# Binder substitutions against a bacterial four helix bundle protein

The target was a four helix bundle protein from bacteria.

Target sequence: MLASSGFQDLVCWQKSRELTRTIYQLTQRPPVARDFGFCGQIQRASTSVMSNIAEGFERGGRAEFTQFLVVSKASLAEVYSLLYVGLDAGYFSPQQFDDMEQQIEEIARIVGGLRASVARQRDNQKKGAKDSALGPQSSHLEPGGSP

Starting minibinder sequence: GRREHIIAFERGYLAVIEAAARSPRGKYIKRALDSILDEEHAPVPTAELEGLTIRELEILRNFAAANQNRNSYDSLRRLLERKR

Predicted starting complex, target first:
């Protein structure tokens, strides 16, 4: 088998998978399972977070990856909005809402940071890179005191 | 390339999270993480980091480098120099 490769190693993907698992577990029980519209929307939004991270990672371009991360973050916001519907409808307890909110906040932090980092690398290449001393070349700093 | 950058980001992120989990000052490590991730390059709160070990500071500095955050990298480098 090939090395564990690609998107499965990404922390943001792994945490999005955990959120999606929780959403499916919570939405498979009555009465919420009978609300087909709510279940369809929140399940699709959560799986879209995962799939956009995976697809963006597997494409070759930096601009493409950043665009997929933007879409993933938008899907995450849709999940967050739907959590309020689930809370207000009595489908989620306040503790379940709080736990999923914390998961969403962490995913958003990682995805936003990764998008910004990749965007910075793209912009630096555009400017001709006199400020690239921190990039791949940072390992050249000092034999005794740098990474 | 792009894949190496992404891998370095993830490795650095995990190293910071693991350091925070092991440290009695983990909340300050997490605040530094947030500053390094900030798109506007918010300065790391160096006063809060004075109590971190050299190893903890090296992990943060390495993540700042992997994230190409020059302001955070320089702040952490200077703090490391003062501790030596």
């Amino acid at each position: 088998m090939l090395a564990s490769s690609g998107f499965q190693d990404l922390v943001c993907w792994q945490k999005s998978r955990e959120l999606t698992r929780t959403i499916y577990q919570l939405t498979q029980r009555p009465p919420v399972a009978r609300d087909f519209g709510f279940c369809g929307q929140i399940q699709r939004a959560s799986t879209s977070v995962m799939s956009n991270i995976a697809e963006g990672f597997e494409r070759g371009g930096r601009a493409e990856f950043t665009q997929f991360l933007v879409v993933s973050k938008a899907s995450l916001a849709e999940v967050y909005s739907l959590l309020y519907v689930g809370l207000d409808a009595g489908y989620f307890s306040p503790q379940q809402f709080d736990d999923m909110e914390q998961q969403i906040e962490e995913i958003a932090r990682i995805v936003g940071g990764l998008r910004a980092s990749v965007a910075r690398q793209r912009d630096n290449q555009k400017k001709g890179a006199k400020d690239s001393a921190l990039g791949p070349q940072s390992s050249h700093l000092e034999p005794g005191g740098s990474p | 390339g792009r894949r190496e950058h992404i891998i370095a980001f993830e490795r650095g992120y995990l190293a910071v999270i693991e350091a925070a989990a092991r440290s009695p000052r983990g909340k300050y490590i997490k605040r530094a993480l947030d500053s390094i991730l900030d798109e506007e390059h918010a300065p790391v709160p160096t006063a809060e980091l004075e109590g971190l070990t050299i190893r903890e500071l090296e992990i943060l500095r390495n993540f700042a480098a992997a994230n190409q955050n020059r302001n955070s990298y320089d702040s952490l480098r200077r703090l490391l120099e003062r501790k030596r």

All structures and binding effects described here were predicted by computation, not measured in a laboratory.

## Helix 1 and the target's N-terminal region

The first mutant carried E10S in binder helix 1, where glutamate had touched target L10 and V11 and hydrogen-bonded to the V11 backbone. It was predicted to gain a great deal of affinity. Serine kept those contacts, while binder I6 reached target V118 and binder I7 reached target F57, suggesting that a smaller side chain let the helix settle better. This mutant became the baseline.

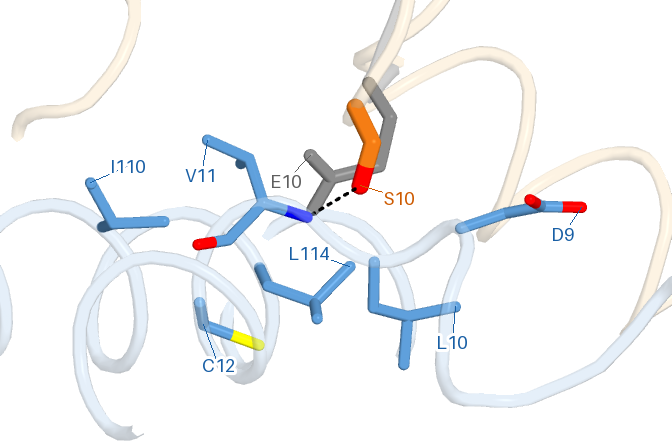
E10S near target L10 and V11, with the old side chain gray, the new one orange and target residues blue. In every panel, a dashed line is a polar contact in that particular model; only those that persist from model to model count as bonds in the text.

L14K replaced a leucine resting against target V11. The modelled binder became neither tighter nor weaker. Lysine kept that contact and hydrogen-bonded to target Q14 without evident benefit, so leucine stayed.

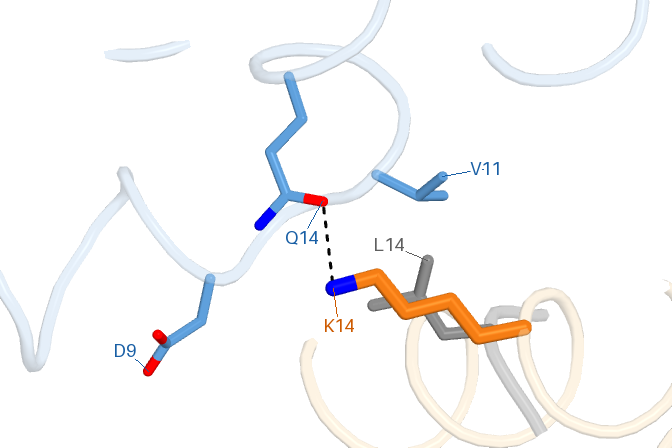
L14K beside target V11 and Q14.

I17E changed a helix 1 residue with no lasting target contact. With it in place, predicted engagement was better than the baseline's. Glutamate formed a salt bridge with target K15, which probably outweighed repulsion from nearby target E106. The substitution was kept.

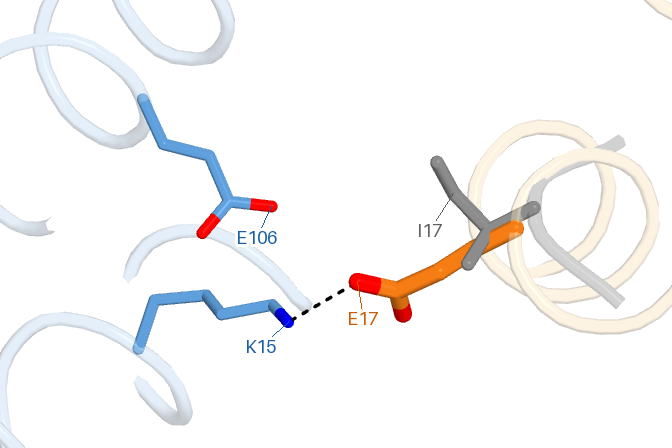
I17E with target K15 and E106.

## Helices 2 and 3

In helix 2, D34F removed an aspartate that formed a salt bridge with target R109. Computed binding moved neither up nor down. Phenylalanine lay against target E106 and R109, perhaps trading charge pairing for comparable packing. The baseline kept aspartate.

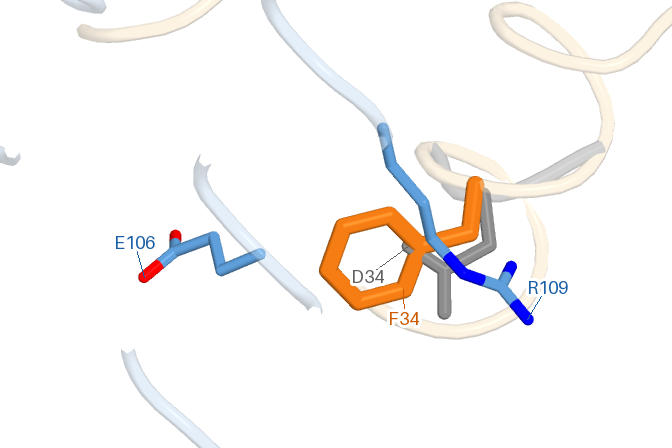
D34F near target E106 and R109, with the old binder laid onto the new pose.

N67A shortened a helix 3 residue whose backbone hydrogen-bonded to target S117 and R120, and whose side chain also bonded to R120. The mutant was expected to bind more avidly than the baseline. The backbone bonds survived, and binder E39 gained a salt bridge with target K73. Alanine's preference for helices may have steadied this segment, and it was carried forward.

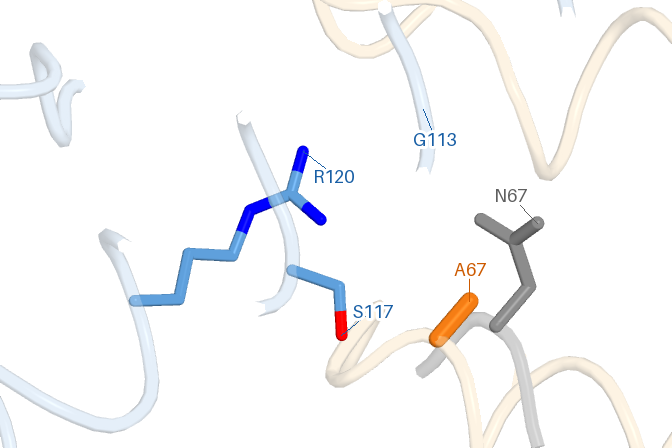
N67A near target G113, S117 and R120.

## Helix 1 and the patch around target S117

The next mutant combined R2L, S10T and K27R. Binder R2 had hydrogen-bonded to the backbone of target F57 and G60 and touched G61 and R62; binder S10 had contacted target L10 and V11, while binder K27 had no steady partner. A large loss of affinity was predicted. The pose shifted, leucine lost arginine's hydrogen bonds, and binder E39 lost its salt bridge with target R115. Threonine kept serine's contacts but may have crowded the site, although no substitution could be blamed alone. The baseline stood.

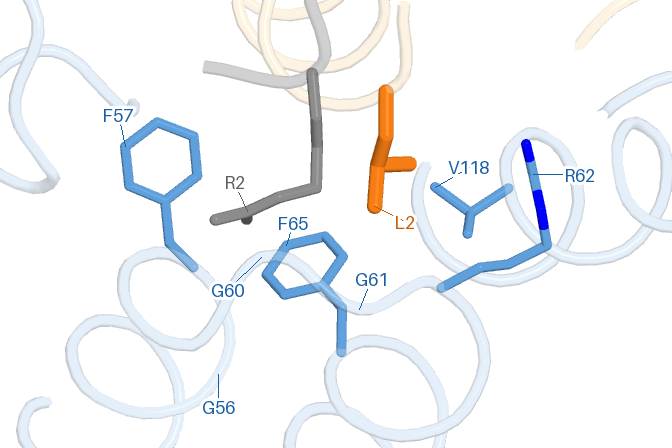
R2L near target F57, G60, R62 and V118.

R3E, S10Q and Y13I came together. Besides serine's contacts, the baseline had binder R3 engaging target S5, F57 and E58, and binder Y13 touching target V11 and I110 and hydrogen-bonding to E106. The modelled binder became far weaker. In a shifted pose, binder E3 kept only target F57, binder I13 kept only target I110, and binder I6 lost much of its packing. Charge reversal near target E58, glutamine's bulk and the missing aromatic ring could each have contributed. None was kept.

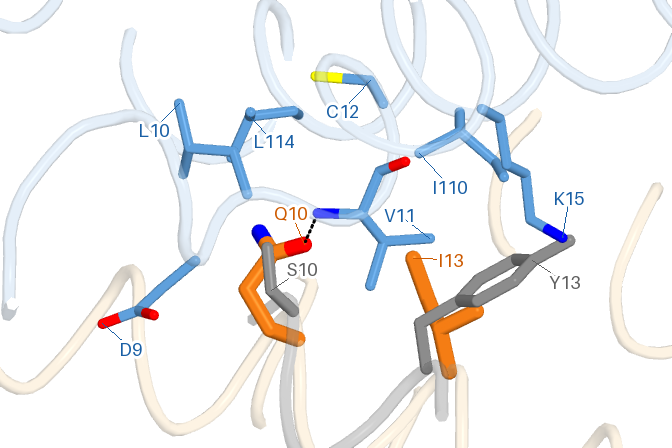
S10Q and Y13I near target L10, V11 and I110.

A66M lengthened a helix 3 residue whose backbone hydrogen-bonded to target S117. In the prediction, the target was engaged about as well as before. Methionine made the same bond and added no side-chain contact, which probably explained the tie. Alanine stayed.

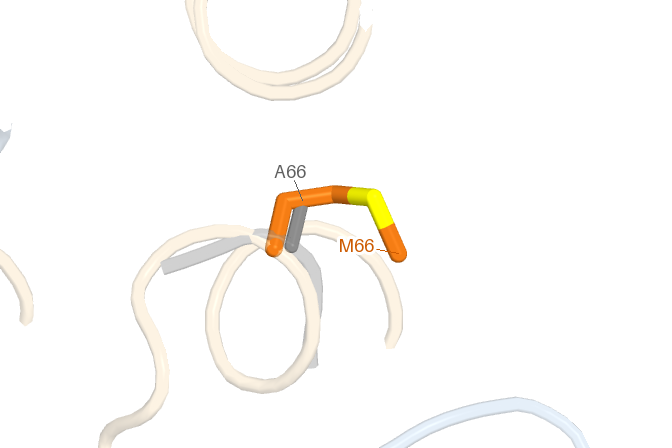
A66M, with no target residue close enough to be drawn.

R2S replaced the arginine that contacted target F57 and G60 through R62. Computed binding stayed about level. Serine retained the bond to the target G60 backbone and the contact with R62, suggesting that the long, charged side chain was dispensable. The baseline was unchanged.

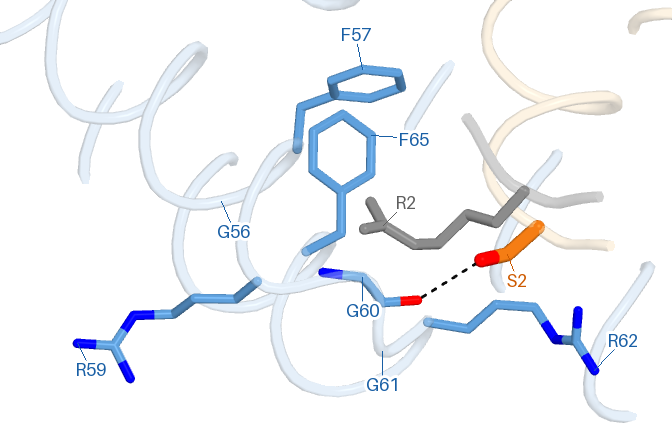
R2S near target F57, G60 and R62.

Q68S shortened a loop residue that lay against target S117 and R120 and bonded to R120 through its backbone. The mutant was expected to bind about as well as the baseline. Serine kept that bond and added one to target Q121, while binder E39 lost target K73, possibly an even exchange. It was not adopted.

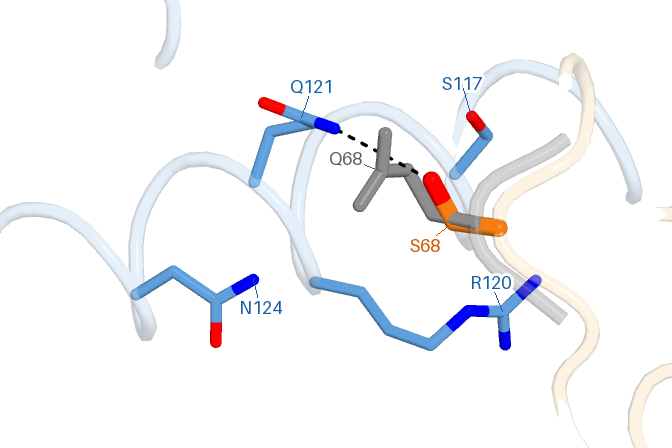
Q68S near target S117, R120 and Q121.

R2V again removed the arginine bonded to the backbone of target F57 and G60. The mutant was predicted to keep the baseline's affinity. Valine touched only target R62, further evidence that those bonds added little. Arginine remained in the baseline.

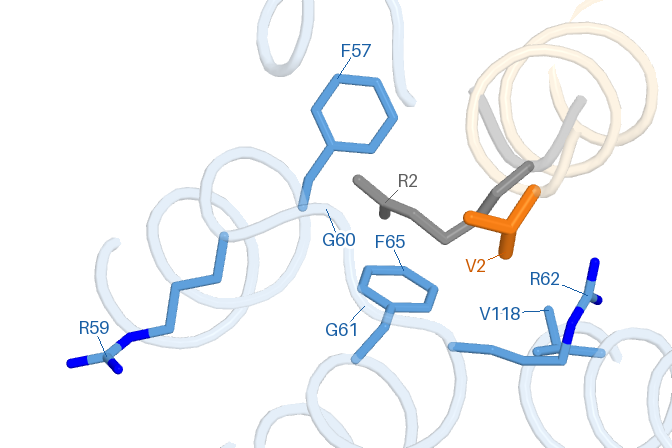
R2V near target F57, G60 and R62.

R2L was then combined with H5A and H41G. Alongside arginine's contacts around target G60, binder H5 had hydrogen-bonded to target S117 and Q121, and binder loop residue H41 to target R120. Once these substitutions were introduced, the modelled binder became tighter. Leucine lay against target R62 and V118, alanine had no steady contact, and glycine only grazed target R120. Binder L37 reached target G113, and the binder E39 backbone bonded to target R120. Removing the histidines may have allowed a closer fit, but the individual effects were not separated. All three joined the baseline.

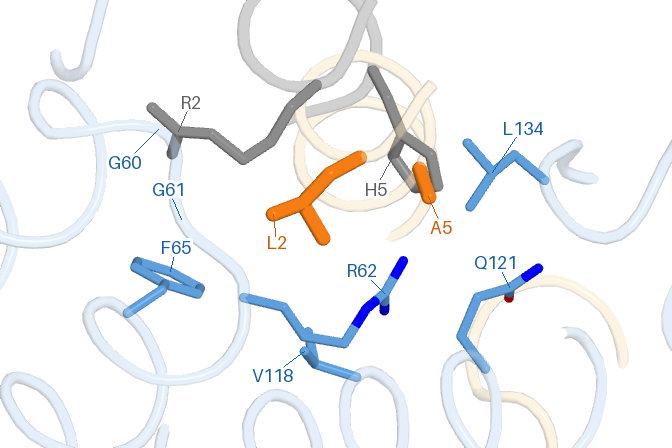
R2L and H5A near target R62, V118 and Q121.

L14R replaced the leucine beside target V11. Predicted engagement matched the baseline's. Like lysine earlier, arginine kept that contact and bonded to target Q14, so the site seemed to tolerate long, positive side chains without rewarding them. Leucine stayed.

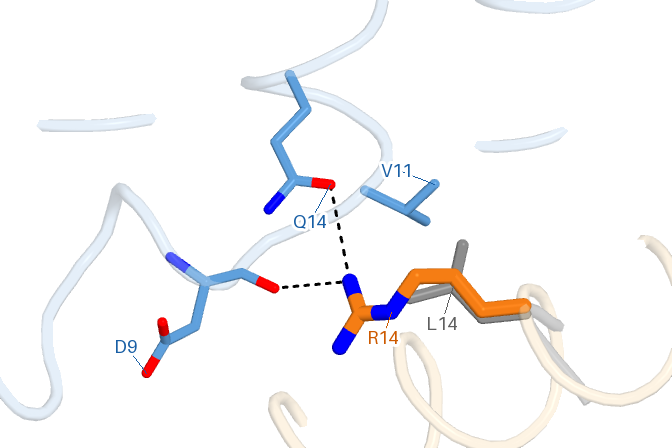
L14R beside target V11 and Q14.

## Helix 2, the loops and the face of helix 1

K30R, D34R and Q68S were introduced together. Binder K30 and D34 had formed salt bridges with target E106 and R109, respectively, and binder Q68 had touched target S117, R120 and Q121. Computed binding neither rose nor fell appreciably. The pose shifted, both bridges disappeared, binder R34 faced the like charge of target R109, and serine bonded to target Q121. These contacts did not explain the tie, and the baseline was retained.

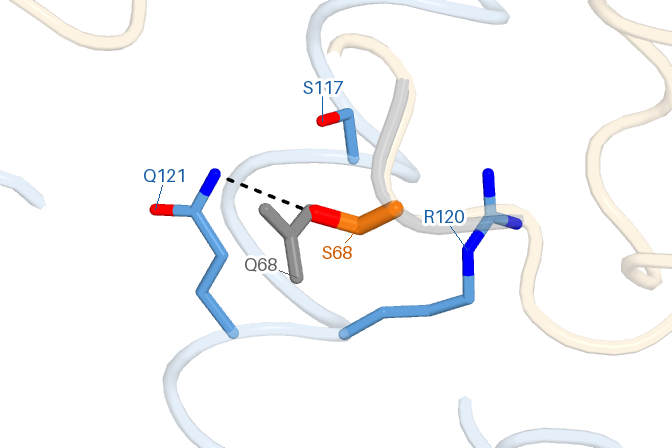
Q68S near target S117, R120 and Q121, with the old binder laid onto the new pose.

Another mutant carried E39Y, A67L and R70L. Binder loop residue E39 had paired with target K73 and R115, the binder A67 backbone had bonded to target S117 and R120, and binder R70 in helix 4 had no steady partner. The mutant was expected to bind less avidly. Tyrosine contacted target A116 and R120 but could not form the salt bridges, binder L67 merely brushed its former partners, and binder L70 stayed unengaged. Either the lost bridges or the lost backbone bonds could have mattered. The set was dropped.

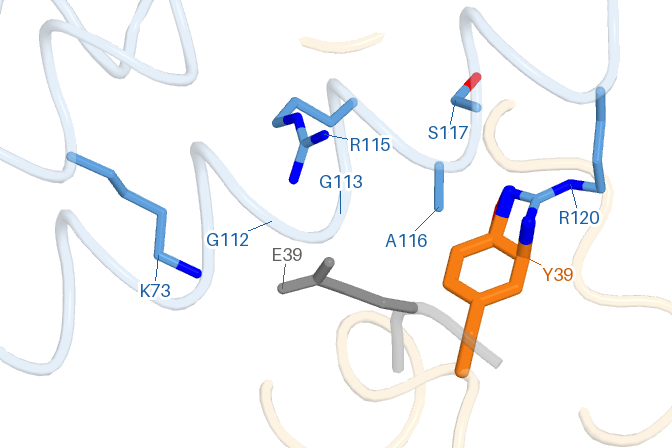
E39Y near target K73, R115, A116 and R120.

F9Q, L14I and L37V altered hydrophobic residues: binder F9 had covered target G113, L114 and S117, binder L14 had touched target V11, and binder L37 in helix 2 had met target R109, I110 and G113. Predicted affinity fell sharply. Glutamine only hydrogen-bonded to target S117, isoleucine scarcely reached the target, and valine retained only target R109. Lost nonpolar packing was the likely cause, though each substitution's share was unknown. None was carried forward.

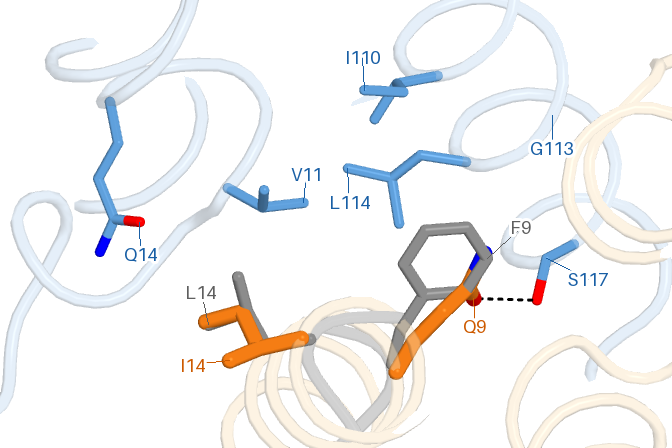
F9Q and L14I near target V11, G113, L114 and S117.

G1D changed the binder's N-terminal residue, which had no lasting target contact. The modelled binder became no tighter and no weaker. Aspartate also found no partner, presumably leaving the interface undisturbed, and glycine stayed.

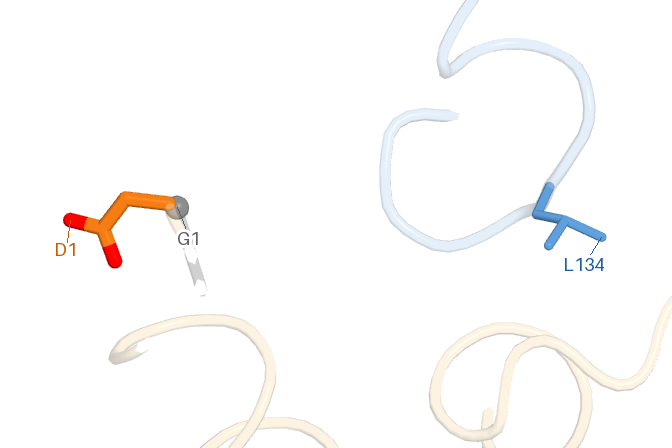
G1D with target L134.

## The interface as a whole

The best design carried R2L, H5A, E10S, I17E, H41G and N67A. It was predicted to bind far better than the start, with a confidently modelled interface.

Final sequence: GLREAIIAFSRGYLAVEEAAARSPRGKYIKRALDSILDEEGAPVPTAELEGLTIRELEILRNFAAAAQNRNSYDSLRRLLERKR

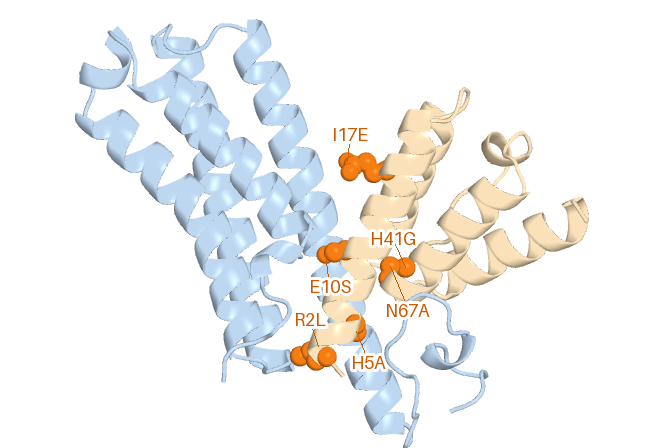
The final complex, with the target pale blue, the binder pale orange and side chains that differ from the start as orange spheres.

The predictions favored a helix 1 face with hydrophobic I6 and aromatic F9 and Y13 covering target L10, V11, F57, I110 and L114, supported by binder L37. Within that face, they preferred a small serine at position 10, with glutamate at 17 to meet target K15. They also favored alanine at 67, whose backbone bonded to target S117 and R120. The best design retained binder R3 opposite target E58 and binder E39 opposite target K73 and R115. Small residues at 5 and 41 were favored as a set with leucine at 2, while positions 1, 2, 14, 34, 66 and 68 tolerated the single substitutions tried.

The predictions disfavored glutamate at binder position 10. With less certainty, because the evidence came from combined substitutions, they also argued against other residues larger than serine there, trimming the side chains at 9, 13 and 37, reversing the charge at 3, removing it at 39, or adding bulk at 67.